Q: What are the target and the starting binder?

A: The target is a cysteine hydrolase from Betaproteobacteria: MKTAMLIIDVQEALCSGEYAAFETAQVISRINSVAQLARQNKVPVIYIQHEENDGPLEYGTDGWQLAAGLQARPNDLFIRKTASDSFHNTNLHALLKDLGAEHLIICGLQSEFCVDTTVRRTLALGYPVTLIADGHSTLDNDVLSATQIAAHHNITLSNLSSFGPRVKAVLAEKIEFN

Q: And this is the starting 72-residue minibinder: GDVHPDPDNPDLGYVDVTVDPDADITLMELIERVTEYVEEETGFEVAGTYIERLSDDTLRLEPRKRKDDDDQ

Where does it sit?

A: Its second strand pairs with the target's backbone around Asp76 and Phe78, while its first helix rests against target Asn75, Leu77 and Leu99. All structures and binding changes here are computed predictions, not measurements. Replacements are made in the parent, the best binder so far, and residues belong to the binder unless marked as the target's.

Q: Does changing proline 5 to methionine, leucine 12 to glycine and lysine 67 to arginine hurt binding?

A: No, predicted binding is essentially unchanged, and the parent stays. Loop positions 5 and 12 have no steady target contact before or after. Arg67 packs against target Gln65, which lysine only grazes, but Gln72 loses its backbone hydrogen bond to target Gln71.

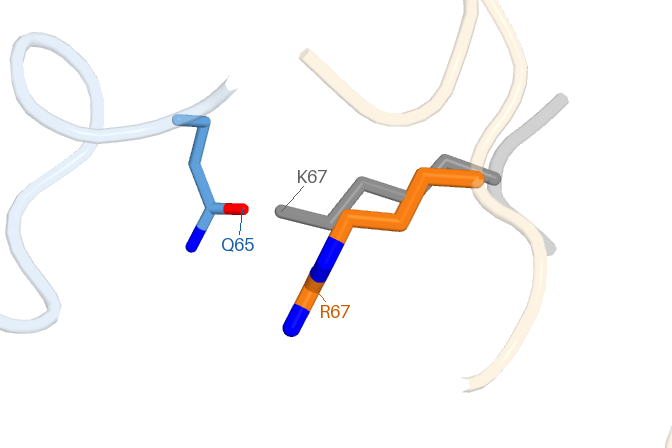
Lysine 67 to arginine beside target Gln65, with the old side chain gray, the new one orange and target residues blue. Here and below, any dashes link polar atoms that lie close in one sampled model; the discussion ignores those that don't recur across predictions.

Q: Do isoleucine 31 to lysine, isoleucine 51 to leucine and aspartate 70 to asparagine weaken or strengthen binding?

A: They sharply weaken predicted binding, leaving no reliable pose. In the parent, helix residue Ile31 rests on target Asn75 and Leu77, strand residue Ile51 pairs with target Phe78 and touches target Leu95, and Asp70 is peripheral. A charge beside leucine or a reshaped strand side chain could be responsible.

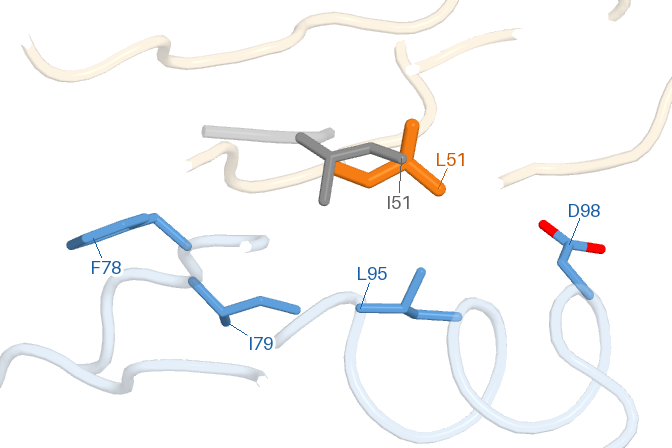
Isoleucine 51 to leucine, overlaid on the parent's pose, with target Phe78, Ile79, Leu95 and Asp98.

Q: Is binding better after glutamate 32 to aspartate, glutamate 52 to lysine and aspartate 69 to glutamate, or not?

A: It is predicted to be far worse. Asp32 gains a hydrogen bond to target Asn75, Lys52 skims target Asn91 as glutamate does, and Glu69 loses the contact with target Ala68. These small shifts don't explain so large a drop.

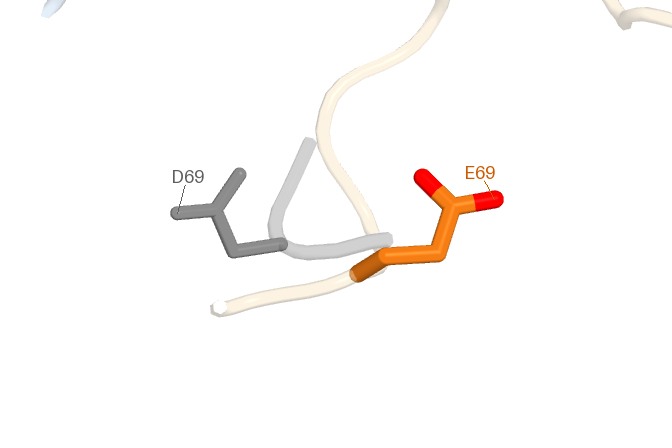
Aspartate 69 to glutamate, with the parent overlaid on the new pose and no target residue close enough to draw.

Q: Do leucine 27 to tyrosine, methionine 28 to valine and tyrosine 50 to proline cost us anything?

A: Yes, much predicted binding is lost, and the placement becomes uncertain. The parent's Leu27 and Met28 cover target Leu99, while Tyr50 hydrogen-bonds to target Gln49 and lies against target Trp64, Phe78 and Arg80. Proline suits strands poorly and may distort the pairing, though the helix replacements could also contribute.

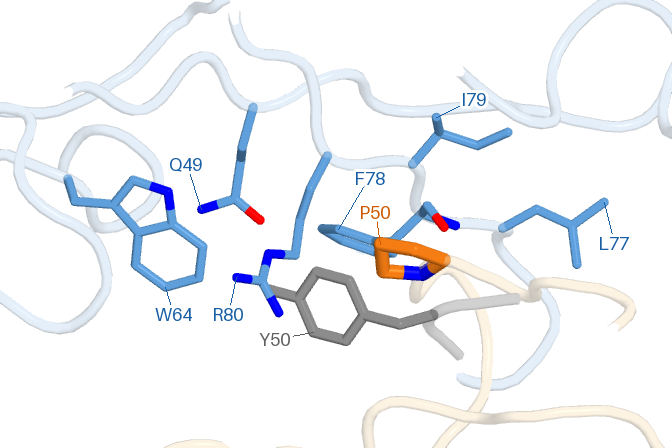
Tyrosine 50 to proline, overlaid on the parent's pose, near target Gln49, Trp64, Phe78 and Arg80.

Q: Do leucine 27 to methionine, isoleucine 51 to alanine and glutamate 52 to glutamine hurt binding?

A: Yes, modelled binding suffers badly. Met27 keeps the contact with target Leu99 and Gln52 settles against target Asn91, but Ala51 loses the backbone bond to target Phe78 and the packing against target Leu95. Gly48 also loses its bond to target Arg73. Alanine may be too small to seat the strand.

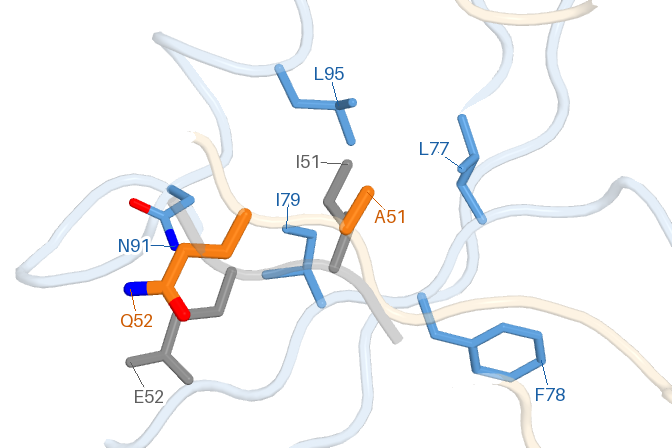
Isoleucine 51 to alanine and glutamate 52 to glutamine, near target Phe78, Asn91 and Leu95.

Q: Do aspartate 11 to glycine, glycine 13 to alanine and methionine 28 to lysine weaken or strengthen binding?

A: They weaken it greatly in the prediction, which finds no dependable pose. Loop positions 11 and 13 lack steady target contacts in the parent, whereas Met28 meets target Asn75 and Leu99. Lysine's charge may suit that partly greasy patch poorly.

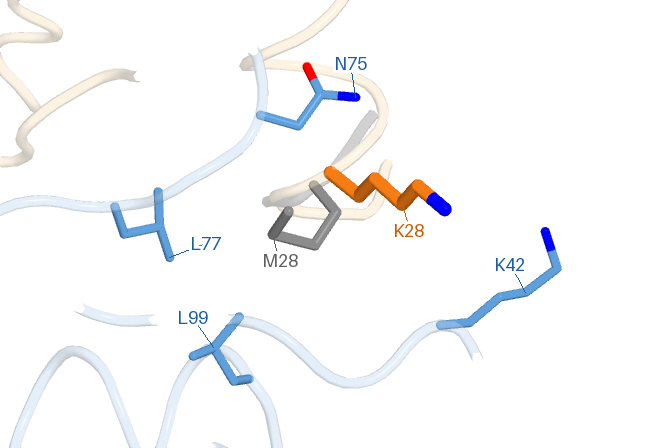
Methionine 28 to lysine, overlaid on the parent's pose, with target Lys42, Asn75, Leu77 and Leu99.

Q: Is binding better after glutamate 32 to aspartate, arginine 64 to asparagine and aspartate 69 to asparagine?

A: No, it is expected to be much worse, with no clear docking. Arg64 reaches from the third strand to target Leu66 and Phe78, a distance asparagine probably cannot span. The lighter contacts of Glu32 and Asp69 are also at stake.

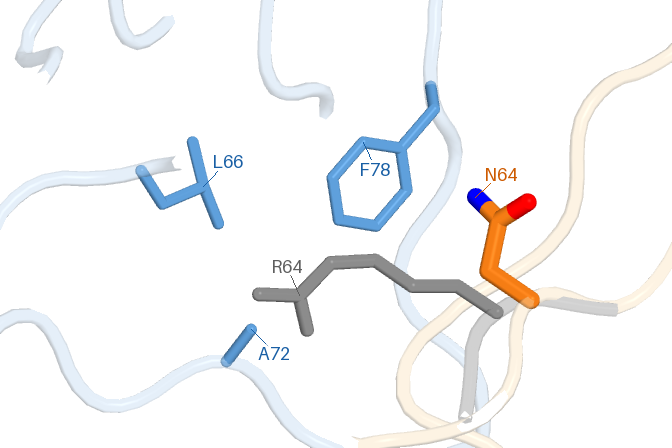
Arginine 64 to asparagine, with target Leu66, Ala72 and Phe78.

Q: Is there a cost to changing tyrosine 50 to threonine, arginine 64 to glutamate and aspartate 70 to glutamate?

A: Yes, a heavy predicted cost, and the pose is unresolved. Tyr50 and Arg64 both lie against target Phe78 in the parent, so shortening them together may uncover its ring. Asp70 only brushes the target.

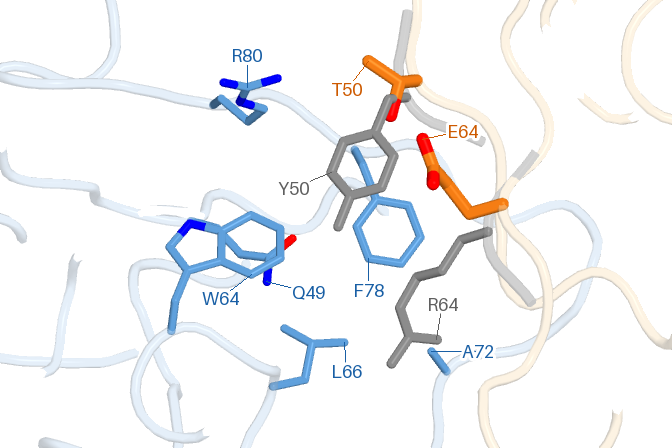
Tyrosine 50 to threonine and arginine 64 to glutamate, near target Gln49, Trp64, Leu66 and Phe78.

Q: Do isoleucine 31 to leucine, arginine 64 to isoleucine and lysine 67 to arginine hurt binding?

A: Yes, computed binding falls steeply, without a trustworthy pose. Arg67 is tolerated in an earlier design, so suspicion falls on the lost reach at position 64 or the altered branching at position 31, beside target Asn75 and Leu77.

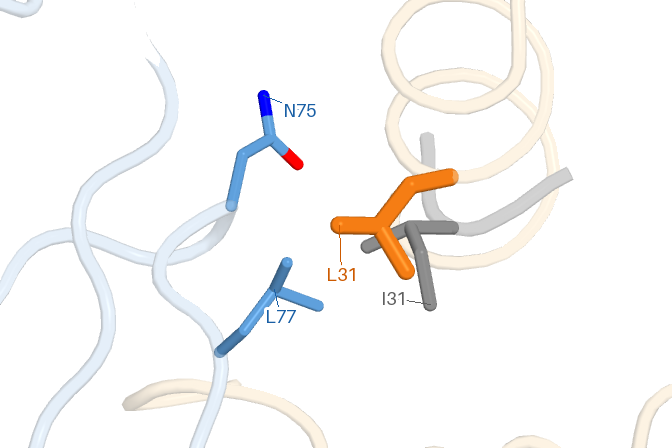
Isoleucine 31 to leucine, with target Asn75 and Leu77.

Q: Do tyrosine 50 to methionine, glutamate 62 to tryptophan and arginine 64 to alanine weaken or strengthen binding?

A: They severely weaken predicted binding, and no convincing complex forms. Methionine lacks tyrosine's hydroxyl for bonding to target Gln49, and alanine removes most of the side chain facing target Phe78. Tryptophan adds bulk where Glu62 only grazes target Tyr59. Any of these could matter.

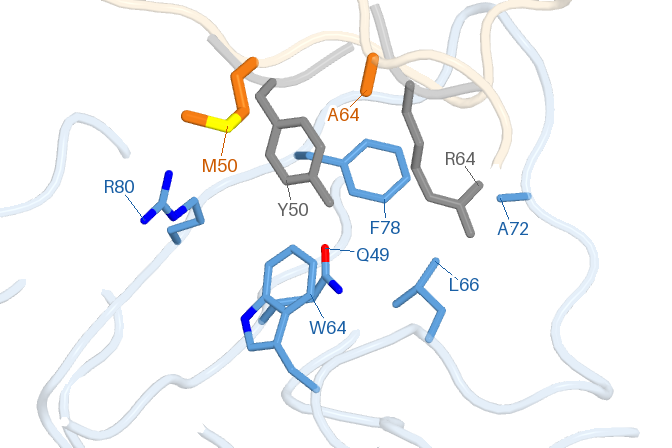
Tyrosine 50 to methionine and arginine 64 to alanine, near target Gln49, Leu66, Phe78 and Arg80.

Q: Is binding better after aspartate 8 to glutamate, valine 46 to arginine and glutamate 52 to lysine, or not?

A: It is far worse in the model. Glu8 loses the loop's contact with target Tyr59, and Ala47 leaves target Ala72. Positions 46 and 52 stay marginal, near target Pro74 and Asn91 respectively, so the contacts give no clear cause.

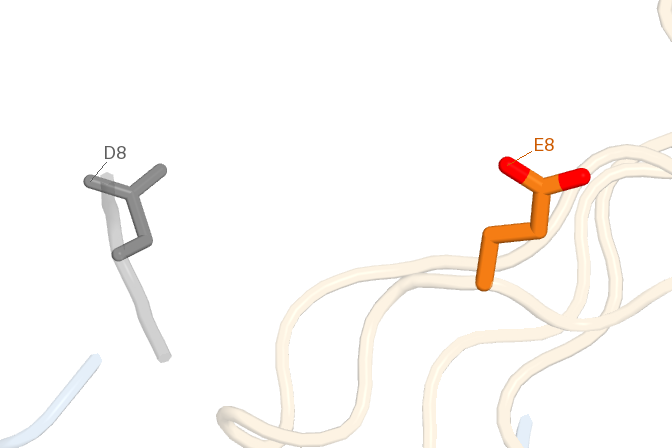
Aspartate 8 to glutamate, with the parent overlaid on the new pose and no target residue within drawing range.

Q: Do glutamate 32 to alanine, glutamate 52 to alanine and arginine 64 to leucine cost us binding?

A: Yes, the predicted loss is large, with no settled pose. The glutamates hardly touch the target, while Arg64 covers target Leu66 and Phe78. Hydrophobic character alone may not substitute for arginine's length and polar tip.

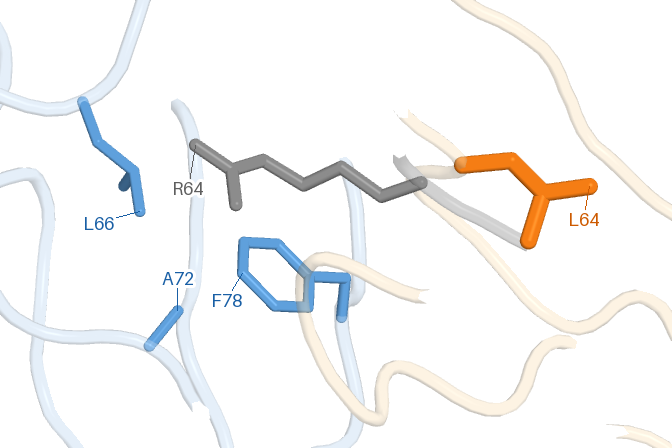
Arginine 64 to leucine, overlaid on the parent's pose, with target Leu66, Ala72 and Phe78.

Q: Do isoleucine 31 to asparagine, threonine 35 to valine and lysine 67 to arginine hurt binding?

A: No, they help predicted binding, and this design becomes the parent. Asn31 trades isoleucine's packing for a hydrogen bond to the backbone of target Asn75. Val35 rests on target Pro74, which threonine only skims, and Arg67 hydrogen-bonds to target Gln65. Met28 and Ile51 gain contact with target Leu77, though Ile51 leaves target Leu95. An amide plausibly suits the exposed backbone, and valine the nonpolar proline ring, but no replacement can be credited alone.

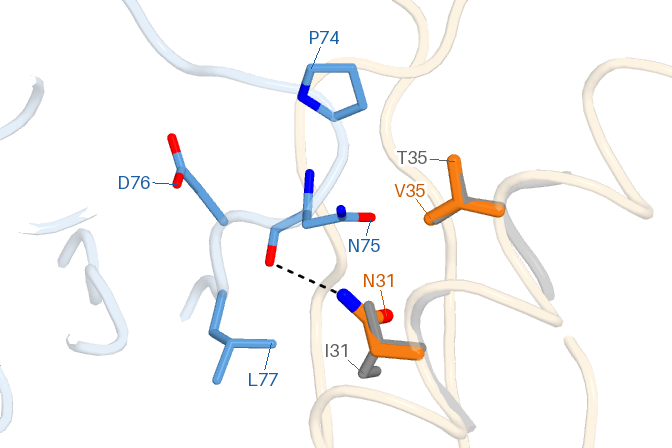
Isoleucine 31 to asparagine and threonine 35 to valine, with target Pro74, Asn75, Asp76 and Leu77.

Q: Do isoleucine 51 to serine, arginine 64 to isoleucine and glutamine 72 to tyrosine weaken or strengthen the new parent's binding?

A: They greatly weaken modelled binding. Ser51 gives up packing against target Leu77 and backbone bonds to target Phe78 and Asn91, and Gly48 unpairs too. Ile64 keeps target Phe78 but loses target Leu66, while Tyr72 finds no steady partner. As with alanine, a small residue at 51 may loosen the strand.

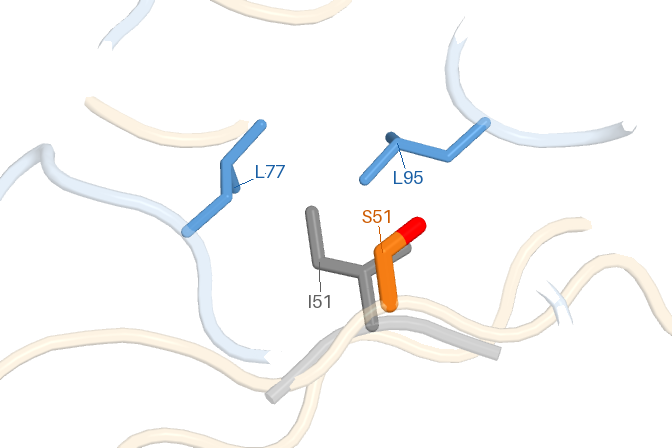
Isoleucine 51 to serine, with target Leu77 and Leu95.

Q: Is binding better after glutamate 32 to glutamine, glutamate 52 to leucine and aspartate 70 to methionine?

A: No, it is predicted to be much worse, and the pose is in doubt. In this parent Glu32 lies against target Asn75, while Glu52 and Asp70 make only glancing contact. Each replacement removes a negative charge, which might matter, but the contacts don't settle it.

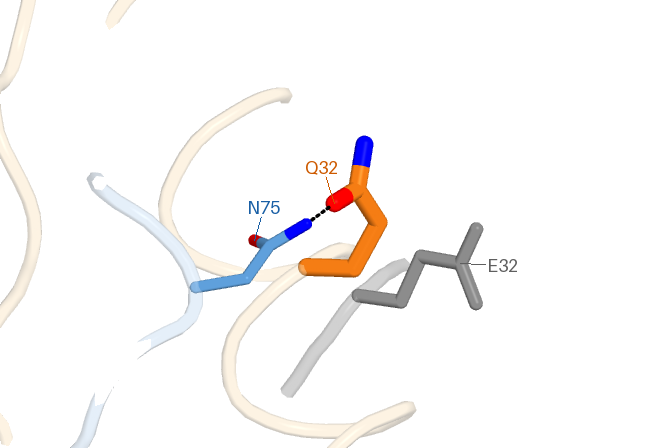
Glutamate 32 to glutamine, with target Asn75.

Q: Do asparagine 31 to isoleucine, tyrosine 50 to glutamine and arginine 64 to glutamine cost us anything?

A: Yes, a great deal of expected binding, along with any reliable placement. Isoleucine's side chain cannot bond to the backbone of target Asn75, and both residues covering target Phe78 change together, probably compounding the loss.

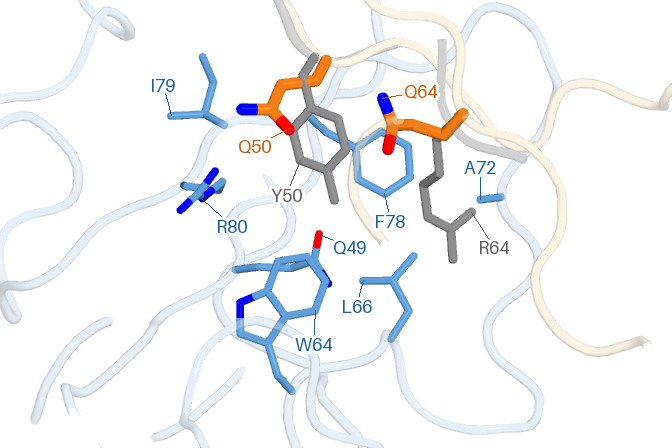
Tyrosine 50 to glutamine and arginine 64 to glutamine, near target Gln49, Trp64, Phe78 and Arg80.

Q: Do alanine 23 to valine, tyrosine 50 to glutamate and leucine 61 to phenylalanine hurt binding?

A: No, predicted binding improves, and this design becomes the parent. Glu50 still packs against target Phe78 and Arg80, where its charge may complement the arginine. Tyrosine's hydrogen bond to target Gln49 goes, but Arg64 now bonds there and contacts target Trp64. Gly48 loses its backbone pairing, and Asp8 leaves target Tyr59. Positions 23 and 61 have no steady target contact before or after, yet could contribute through the binder's fold.

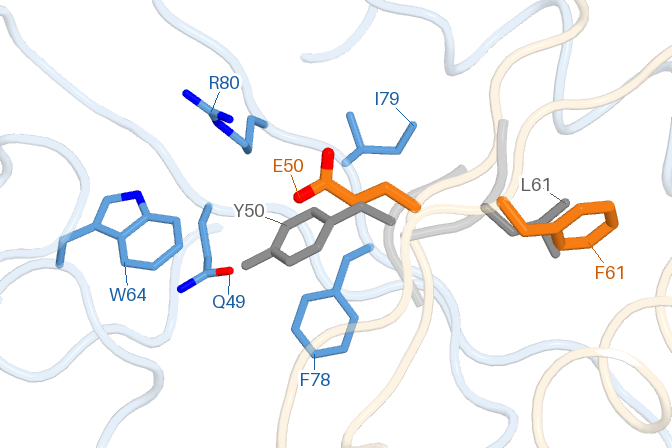
Tyrosine 50 to glutamate and leucine 61 to phenylalanine, with target Gln49, Trp64, Phe78 and Arg80.

Q: Do leucine 27 to phenylalanine, glycine 48 to glutamate and glutamate 52 to aspartate weaken or strengthen binding?

A: They weaken computed binding drastically, leaving the pose uncertain. The parent's Leu27 fits against target Asp98 and Leu99, where a ring may be too bulky. Glu48 would add size and like charge near target Asp76, and Asp52 shortens a residue that just reaches target Asn91. Their effects can't be separated.

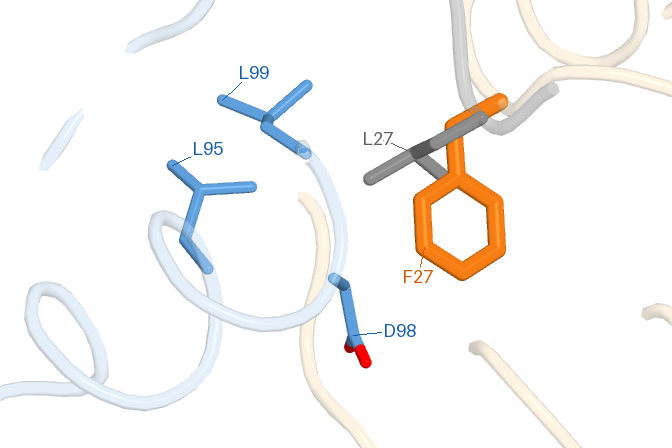
Leucine 27 to phenylalanine, overlaid on the parent's pose, with target Leu95, Asp98 and Leu99.

Q: Which design is best overall?

A: The one carrying Val23, Asn31, Val35, Glu50, Phe61 and Arg67, which has a confidently modelled interface and better predicted binding than the start: GDVHPDPDNPDLGYVDVTVDPDVDITLMELNERVVEYVEEETGFEVAGTEIERLSDDTLRFEPRKRRDDDDQ

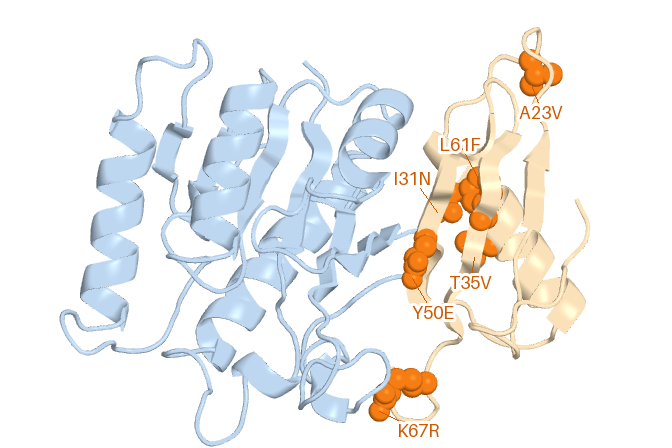
The whole final complex, with the target pale blue, the binder pale orange and side chains that differ from the start as orange spheres.

Q: What does this target want from a binder?

A: The predictions favor a strand paired through Thr49 with target Asp76 and Phe78, with Ile51 against target Leu77 and Leu95 and Arg53 forming a salt bridge to target Asp98. Around target Phe78, they favor a long arginine at 64 beside glutamate or tyrosine at 50. On the helix, they favor nonpolar Leu27 and Met28 at target Leu99, an amide at 31 for the backbone of target Asn75, and valine at 35 for target Pro74. Arg67 adds a bond to target Gln65.

They argue against replacing Arg64, shrinking Ile51, putting proline at 50, or placing lysine at 28 or 31. Every design replacing Glu32 or Glu52 also fares far worse, for unclear reasons. Because the replacements always come in groups, each single-position preference remains an inference.